The starting design was an antibody Fv against a DUF4160 domain-containing protein from Terriglobus. Every binding outcome here, like every structure, was computed rather than measured.

Target: MPTILRFGAFRIMIYTDDHGPPHVHATDGSQSASFWLHCAERRASLRARKHMAGQVLSRVQNFIEANVEVLCEAWKEVHQ

Starting design: VH: QVQLVESGPGRVKPSQTLSLTCTVSGDSINKFYRYENWIRQPAGKELEWIGRIFGLGIALYNPSLKSRVTISVDRSKNEFSLTLNSVTAADTAVYFCGRWDLSSDNHYWGQGTLVTVSS VL: AIQMTQSPSTLSASVGDRVTITCRASQDIYTGVAWYQQKPGKAPKLLIYDASKLQSGVPTRFSGSGSGTEFTLTISSLQPDDFASYYCQQYFVPSTFGRGTKVEIK

In silico complex, binder last:
Amino acid sequence: MPTILRFGAFRIMIYTDDHGPPHVHATDGSQSASFWLHCAERRASLRARKHMAGQVLSRVQNFIEANVEVLCEAWKEVHQ
Amino acid sequence: QVQLVESGPGRVKPSQTLSLTCTVSGDSINKFYRYENWIRQPAGKELEWIGRIFGLGIALYNPSLKSRVTISVDRSKNEFSLTLNSVTAADTAVYFCGRWDLSSDNHYWGQGTLVTVSS
Amino acid sequence: AIQMTQSPSTLSASVGDRVTITCRASQDIYTGVAWYQQKPGKAPKLLIYDASKLQSGVPTRFSGSGSGTEFTLTISSLQPDDFASYYCQQYFVPSTFGRGTKVEIK
Repeated sequence: MPTILRFGAFRIMIYTDDHGPPHVHATDGSQSASFWLHCAERRASLRARKHMAGQVLSRVQNFIEANVEVLCEAWKEVHQ
Repeated sequence: QVQLVESGPGRVKPSQTLSLTCTVSGDSINKFYRYENWIRQPAGKELEWIGRIFGLGIALYNPSLKSRVTISVDRSKNEFSLTLNSVTAADTAVYFCGRWDLSSDNHYWGQGTLVTVSS
Repeated sequence: AIQMTQSPSTLSASVGDRVTITCRASQDIYTGVAWYQQKPGKAPKLLIYDASKLQSGVPTRFSGSGSGTEFTLTISSLQPDDFASYYCQQYFVPSTFGRGTKVEIK
């Protein structure tokens, strides 16, 4: 699974066998979540959460939203 | 073993274009798993990040250099390149290429190459 | 861009001293910090990644800590080989380095 960005120990990944709508997965090995990418609005929203505390989730989501443009471009490249 | 080697002219005249190439050996340039970076350091001064590129051309630049800098990649040659336009003496520095592997903890640096901007 | 404020800029110390170098990020970067050692004429050498993880082959007297905006590199007992410059780096987009800390013989 390609890692597109890092937020510290968190890897922000796009799974090659997933298909739309655009989304990313975030994990540090023990905590994980996935987020929808709203590419036109430059926003992200929670898709699913496994073993991730709410404080950490907010920090990860803020990072993904700050980088949504790069992640949306990467989504297109991975799934073209 | 992954190695990065900078190459290019050691001297560039003011107002001309600085061009450098980083050749990667021991591993291939990938689409999305690695950042390929350029960094510079003027003598006795701080490290300055110039920019980075994913292997397919998504580039990001230091805002202070953005108007003059281009980073590109040639996957067939396993190379990535730096172009800095309209150079002045302030651009004299040791230039490093670097790879930061997003899927591992490896940070690779070239040895650096001195580029002097002078008449 | 995320600013990395590194202090001190110069530090005088003796062999055996405990040395502490600090970086402060202008916004939350979680653990996205690397620490490098650089000697004159050489490329930087990675010491610490992800704020606290020791790179393979680096002596255990080096340690890192921090999360969020405050980060610290510590050398528990300074050795002769440790007189060098040290840099923190955040590897977000765009990446930035601290201004460096030169560790000198007292």

Numbering is sequential along each chain. Binder residues are marked HC (heavy chain) or LC (light chain), and unmarked residues are the target's.

The Fv sat across the target's N-terminal loop and strand and a nearby helix. HC Phe32 rested on Pro2, HC Leu102 on Thr3, and HC Tyr35 hydrogen-bonded to the Ile4 backbone. LC Tyr30 and LC Phe92 lay against Phe7, while LC Asp28 and LC Asp50 formed salt bridges with Arg59 and Arg6, respectively. This design was the first baseline, and each variant was built from and compared with the baseline of the moment.

For tyrosine in place of LC Asp28 and glutamate in place of LC Asp50, predicted binding was lower. The variant could not be placed reliably. Tyrosine removed the charge facing Arg59, and glutamate lengthened the side chain facing Arg6, so either salt bridge may have suffered.

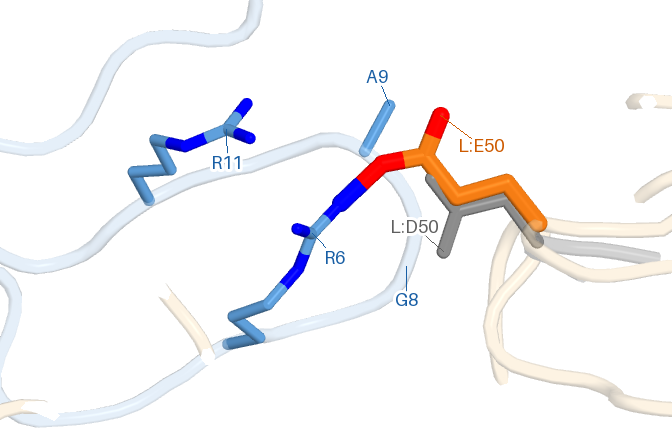
Glutamate in place of LC Asp50 near Arg6 and Ala9, with the old side chain gray, the new one orange and target residues blue. Only one of the repeated predictions is pictured each time, with dashes for its possible hydrogen bonds; the description keeps to bonds found in a majority of the models.

Threonine in place of both LC Ile29 and LC Asp50 was predicted to bind worse than the baseline. No dependable pose emerged. LC Ile29 had only grazed Phe7 and Gly8, whereas LC Asp50 had paired with Arg6, a charge that threonine could not balance.

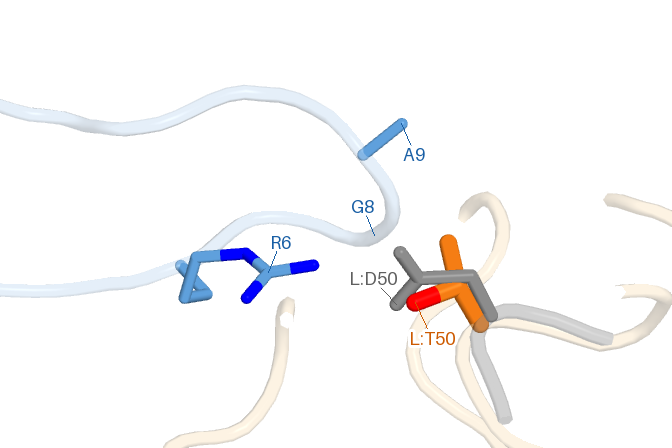
Threonine in place of LC Asp50, overlaid on the baseline pose near Arg6 and Ala9.

With lysine in place of HC Ser103 and tyrosine in place of LC Phe92, modelled recognition was poorer. The pose was uncertain. The serine had made no lasting contact, but the phenylalanine had touched Phe7 and Phe63, a nonpolar patch that may not have suited an added hydroxyl.

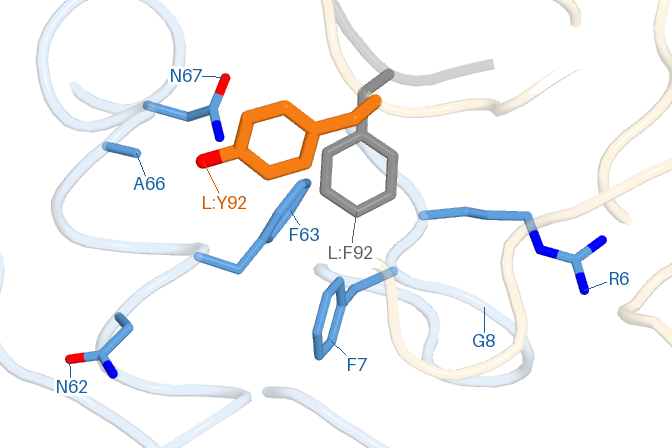
Tyrosine in place of LC Phe92 near Phe7 and Phe63.

Glycine in place of HC Leu102, with arginine in place of LC Ile29, weakened the predicted interaction. No clear binding mode remained. Glycine removed the side chain covering Thr3, and arginine brought bulk and charge to a position near Phe7. Either could have been responsible.

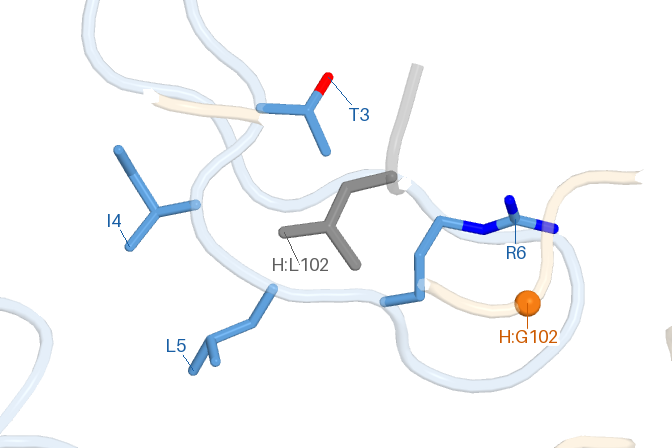
Glycine in place of HC Leu102, overlaid on the baseline pose near Thr3 and Arg6.

Valine in place of HC Phe32, with tyrosine in place of HC Ser104, was a loss for predicted binding. The complex was poorly defined. Valine may have been too short to reach Pro2, although the large ring replacing a serine with no stable contact could also have interfered.

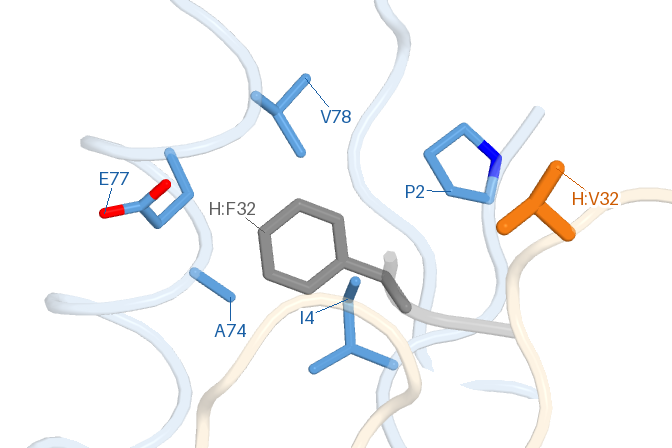
Valine in place of HC Phe32, overlaid on the baseline pose near Pro2 and Ile4.

When arginine went in place of HC Phe32 and threonine in place of HC Ser103, computed binding went down. Again the pose was unreliable. Threonine was a modest change at a position without a steady partner, so trading the ring on Pro2 for a flexible cation seemed the likelier cause.

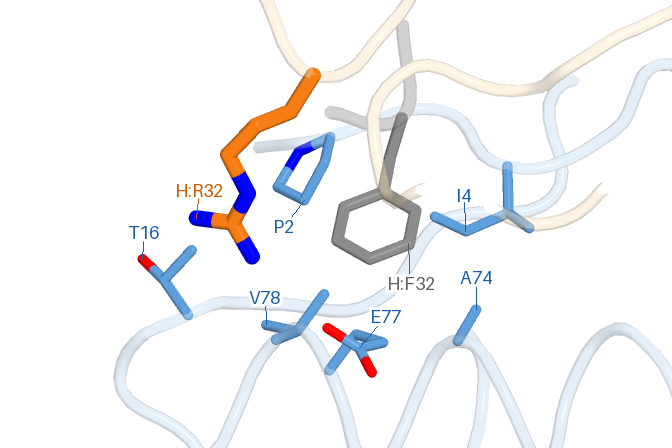
Arginine in place of HC Phe32, overlaid on the baseline pose near Pro2 and Ile4.

For serine in place of HC Asn30 and alanine in place of LC Val93, predicted binding was higher. HC position 30 had no stable contact before or after, but LC Ala93 met Ala66, which the valine had not. The pose shifted, bringing HC Tyr35 onto Leu5, HC Ile58 onto Glu73 and LC Phe92 onto Ala66, while HC Leu102 left Thr3. The smaller side chain may have let the helix approach. This variant became the baseline.

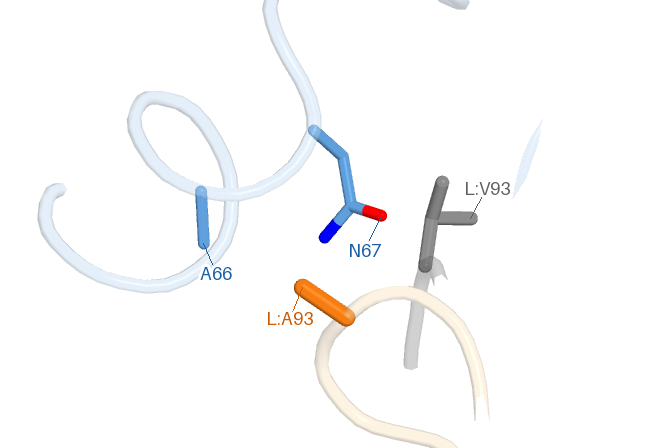
Alanine in place of LC Val93 near Ala66 and Asn67, with the old binder overlaid on the new pose.

Glutamate in place of HC Phe54, with methionine in place of LC Phe92, came out far worse than the baseline in the prediction. No trustworthy pose was found. The HC ring had covered Ile4, and the LC ring had spanned Phe7, Asn62, Phe63 and Ala66. A charge beside Ile4 and the loss of that broad aromatic face were both plausible costs.

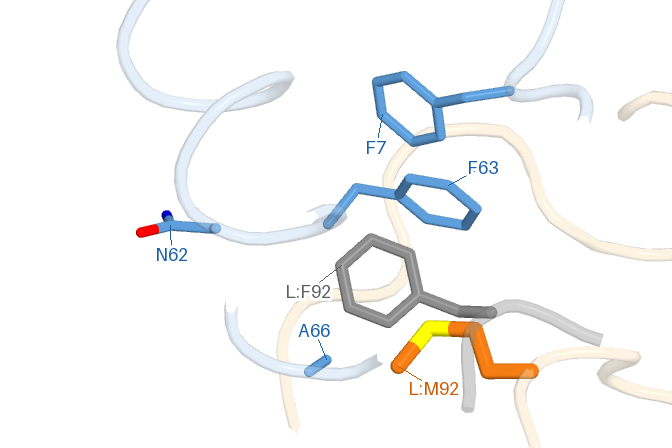
Methionine in place of LC Phe92, overlaid on the baseline pose near Phe7 and Phe63.

With methionine in place of HC Phe54 and isoleucine in place of HC Leu56, modelled recognition was about unchanged. Methionine touched Val70 instead of Ile4, and isoleucine kept Glu77 while adding Ala74. HC Lys31 gained a salt bridge to Glu77, but HC Leu60 left Val70. These hydrophobic swaps apparently just redistributed contacts, and the baseline stayed.

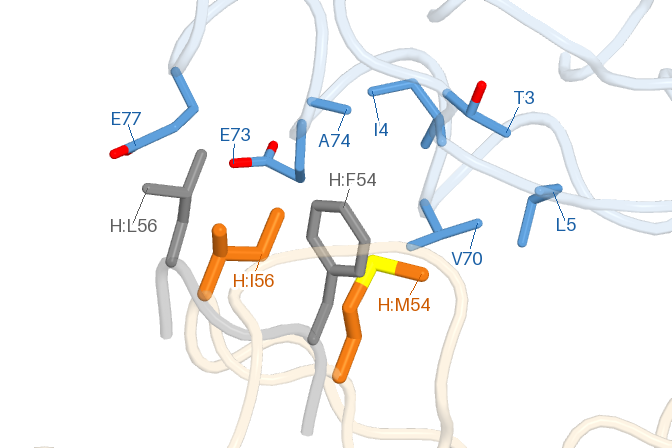
Methionine in place of HC Phe54 and isoleucine in place of HC Leu56, near Ile4, Val70, Ala74 and Glu77.

Methionine in place of HC Tyr33, with arginine in place of LC Asp50, greatly weakened the predicted interaction. The binder found no settled position. The tyrosine had only brushed Thr3, so suspicion fell on the charge reversal, which set an arginine opposite Arg6.

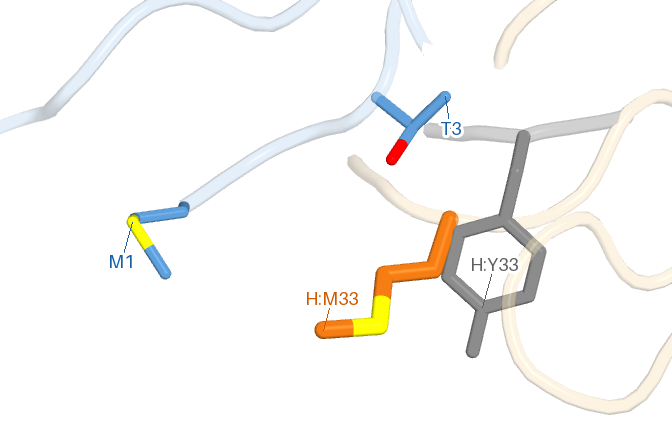
Methionine in place of HC Tyr33 near Met1 and Thr3.

Glycine in place of HC Phe54, with valine in place of LC Ala93, was a loss for computed binding. Glycine gave up Ile4 and valine gave up Ala66. The pose shifted, HC Leu102 returned to Thr3, and the contacts gained alongside LC Ala93 disappeared. That fitted a preference for alanine, though the missing ring confounded the comparison.

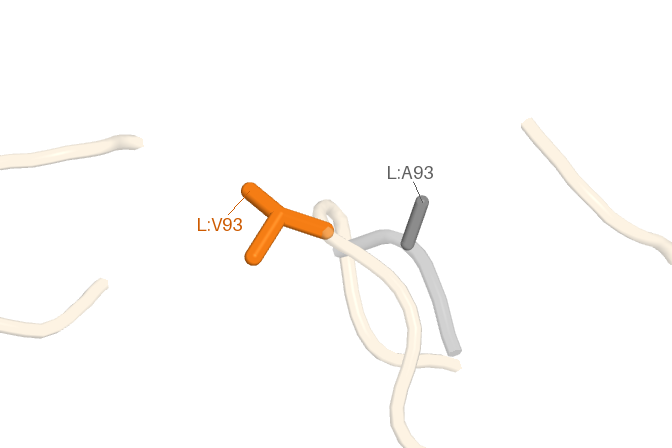
Valine in place of LC Ala93, with the old binder overlaid on the new pose and no target residue close enough to draw.

When serine went in place of HC Arg52 and valine in place of HC Ile58, predicted binding went up. Neither residue at HC position 52 held a steady contact, and valine kept Glu77 but lost the isoleucine's reach to Glu73 and Ala74. The pose shifted: HC Leu102 gained a backbone hydrogen bond to Arg6, LC Gln27 bonded to Asn67 and LC Asp28 met Phe7, while LC Phe92 left Phe63 and Ala66. Reduced bulk perhaps allowed better seating. Both mutations entered the baseline.

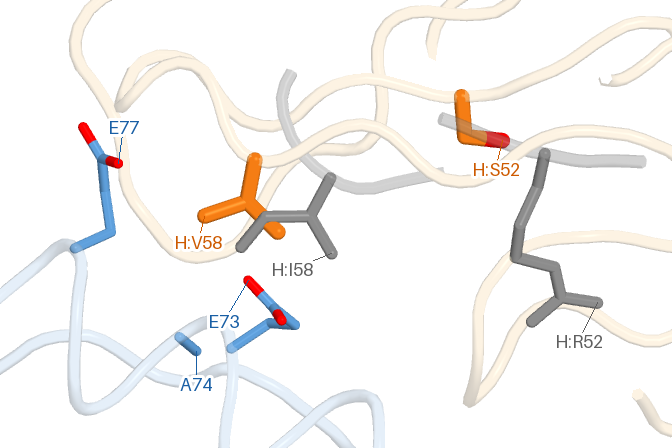
Valine in place of HC Ile58 and serine in place of HC Arg52, with Glu73, Ala74 and Glu77.

For asparagine in place of LC Asp50 and tyrosine in place of LC Pro94, predicted binding was steady. Asparagine lost the Arg6 salt bridge and only skimmed Gly8, while tyrosine exchanged the proline's Val70 contact for a hydrogen bond to Glu69. In the shifted pose, HC Phe32 reached Ile4 and Val78. The salt bridge thus seemed dispensable when other contacts compensated. The baseline was kept.

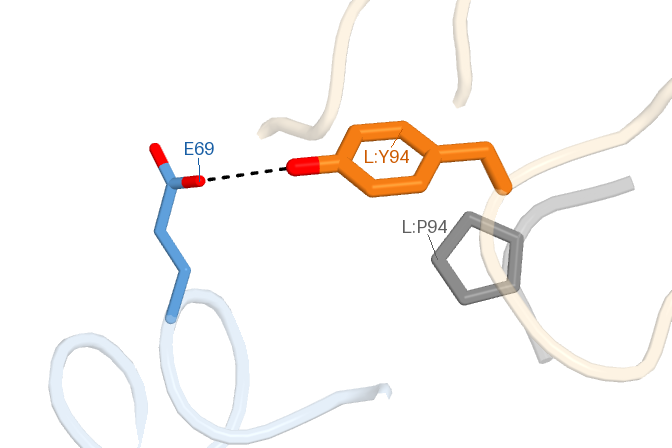
Tyrosine in place of LC Pro94 near Glu69, with the old binder overlaid on the new pose.

Isoleucine in place of HC Leu102, with glutamate in place of HC Ser103, was predicted to bind better than the baseline. Isoleucine kept the backbone bond to Arg6 and also nestled against Thr3, Leu5 and Arg6. Where serine had lacked a partner, glutamate hydrogen-bonded to Thr3 and formed a salt bridge with Arg11. Both closer packing and charge pairing probably helped, and the pair was carried forward.

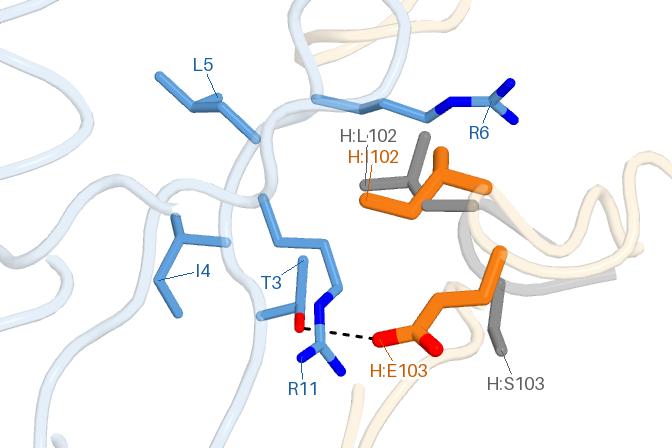
Isoleucine in place of HC Leu102 and glutamate in place of HC Ser103, with Thr3, Leu5, Arg6 and Arg11.

With glutamate in place of both HC Phe32 and LC Gly32, modelled recognition was poorer. The HC glutamate lay against Pro2, which the ring had been touching only lightly, and the LC glutamate made a new contact with Phe7. Both put charge against nonpolar residues. The pose moved, breaking the HC Glu103 bond to Thr3 and the LC Asp28 bridge to Arg59.

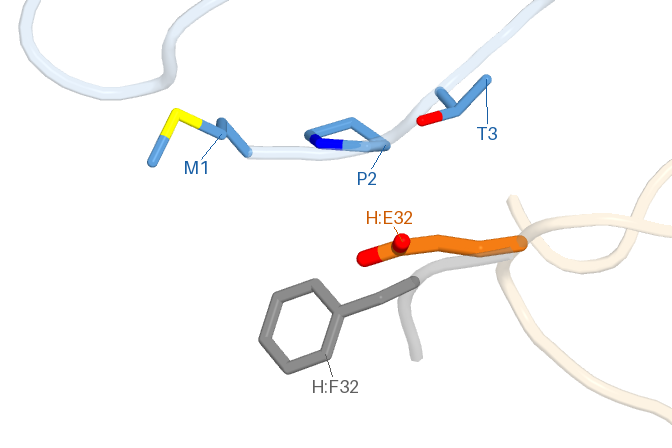
Glutamate in place of HC Phe32 near Met1, Pro2 and Thr3.

Tryptophan in place of HC Tyr35, with isoleucine in place of HC Leu56, left the predicted interaction much as it was. Tryptophan, also an aromatic hydrogen-bond donor, preserved both Ile4 interactions and reached Val70, which LC Pro94 lost. Isoleucine added a contact with Glu77, without evident benefit. Neither mutation was retained.

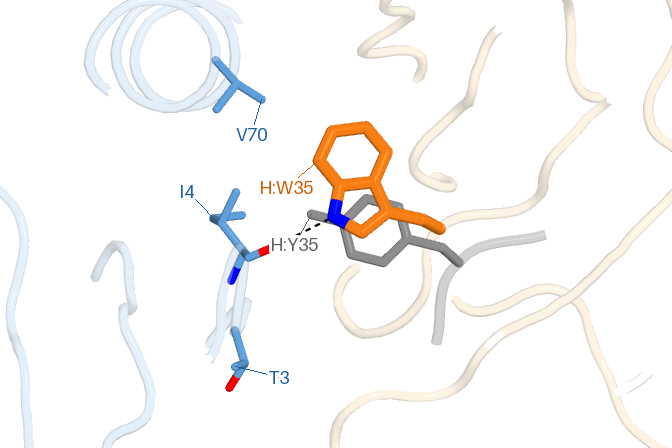
Tryptophan in place of HC Tyr35 near Thr3, Ile4 and Val70.

Threonine in place of HC Ser104, with glutamine in place of HC Asp105, was a large loss for predicted binding. HC position 104 still had no steady partner. Glutamine touched Arg6 but could not replace the aspartate's salt bridge, and the LC Asp50 bridge and the HC Glu103 bond to Thr3 also vanished. Leaving Arg6 without an acidic partner was the likely cost.

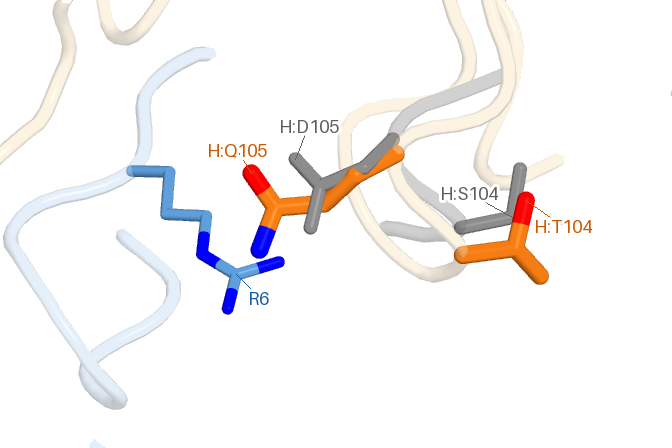
Glutamine in place of HC Asp105 and threonine in place of HC Ser104, with Arg6.

The best design carried HC Ser30, HC Ser52, HC Val58, HC Ile102, HC Glu103 and LC Ala93. It was predicted to bind far better than the start, with moderate confidence in its interface.

Final design: VH: QVQLVESGPGRVKPSQTLSLTCTVSGDSISKFYRYENWIRQPAGKELEWIGSIFGLGVALYNPSLKSRVTISVDRSKNEFSLTLNSVTAADTAVYFCGRWDIESDNHYWGQGTLVTVSS VL: AIQMTQSPSTLSASVGDRVTITCRASQDIYTGVAWYQQKPGKAPKLLIYDASKLQSGVPTRFSGSGSGTEFTLTISSLQPDDFASYYCQQYFAPSTFGRGTKVEIK

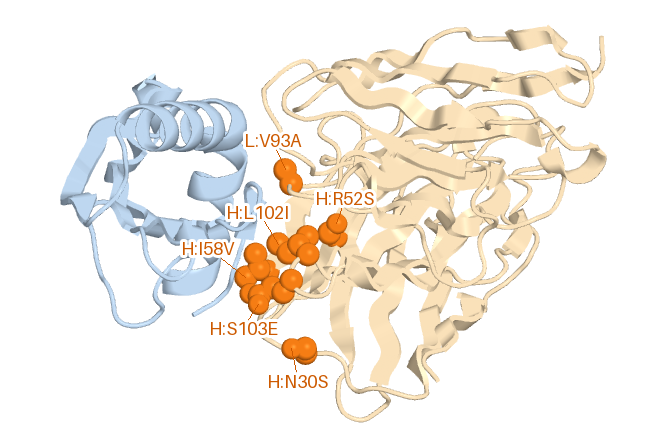
The final complex, with the target pale blue, the binder pale orange and side chains that differ from the start as orange spheres.

All mutations came in pairs, so single-position preferences remained inferences. The predictions favored acids facing the target's arginines: HC Asp105 and LC Asp50 at Arg6, HC Glu103 at Arg11 and LC Asp28 at Arg59. Along the strand, they favored an aromatic hydrogen-bond donor at HC 35, large hydrophobic side chains at HC 54 and HC 102, and the rings of LC Tyr30 and LC Phe92 around Phe7. Small residues appeared to suit HC 52, HC 58 and LC 93. The changes to avoid were stripping Arg6 of its acidic partners or facing it with a cation, putting charge against Pro2, Ile4 or Phe7, and replacing HC Phe32 or LC Phe92.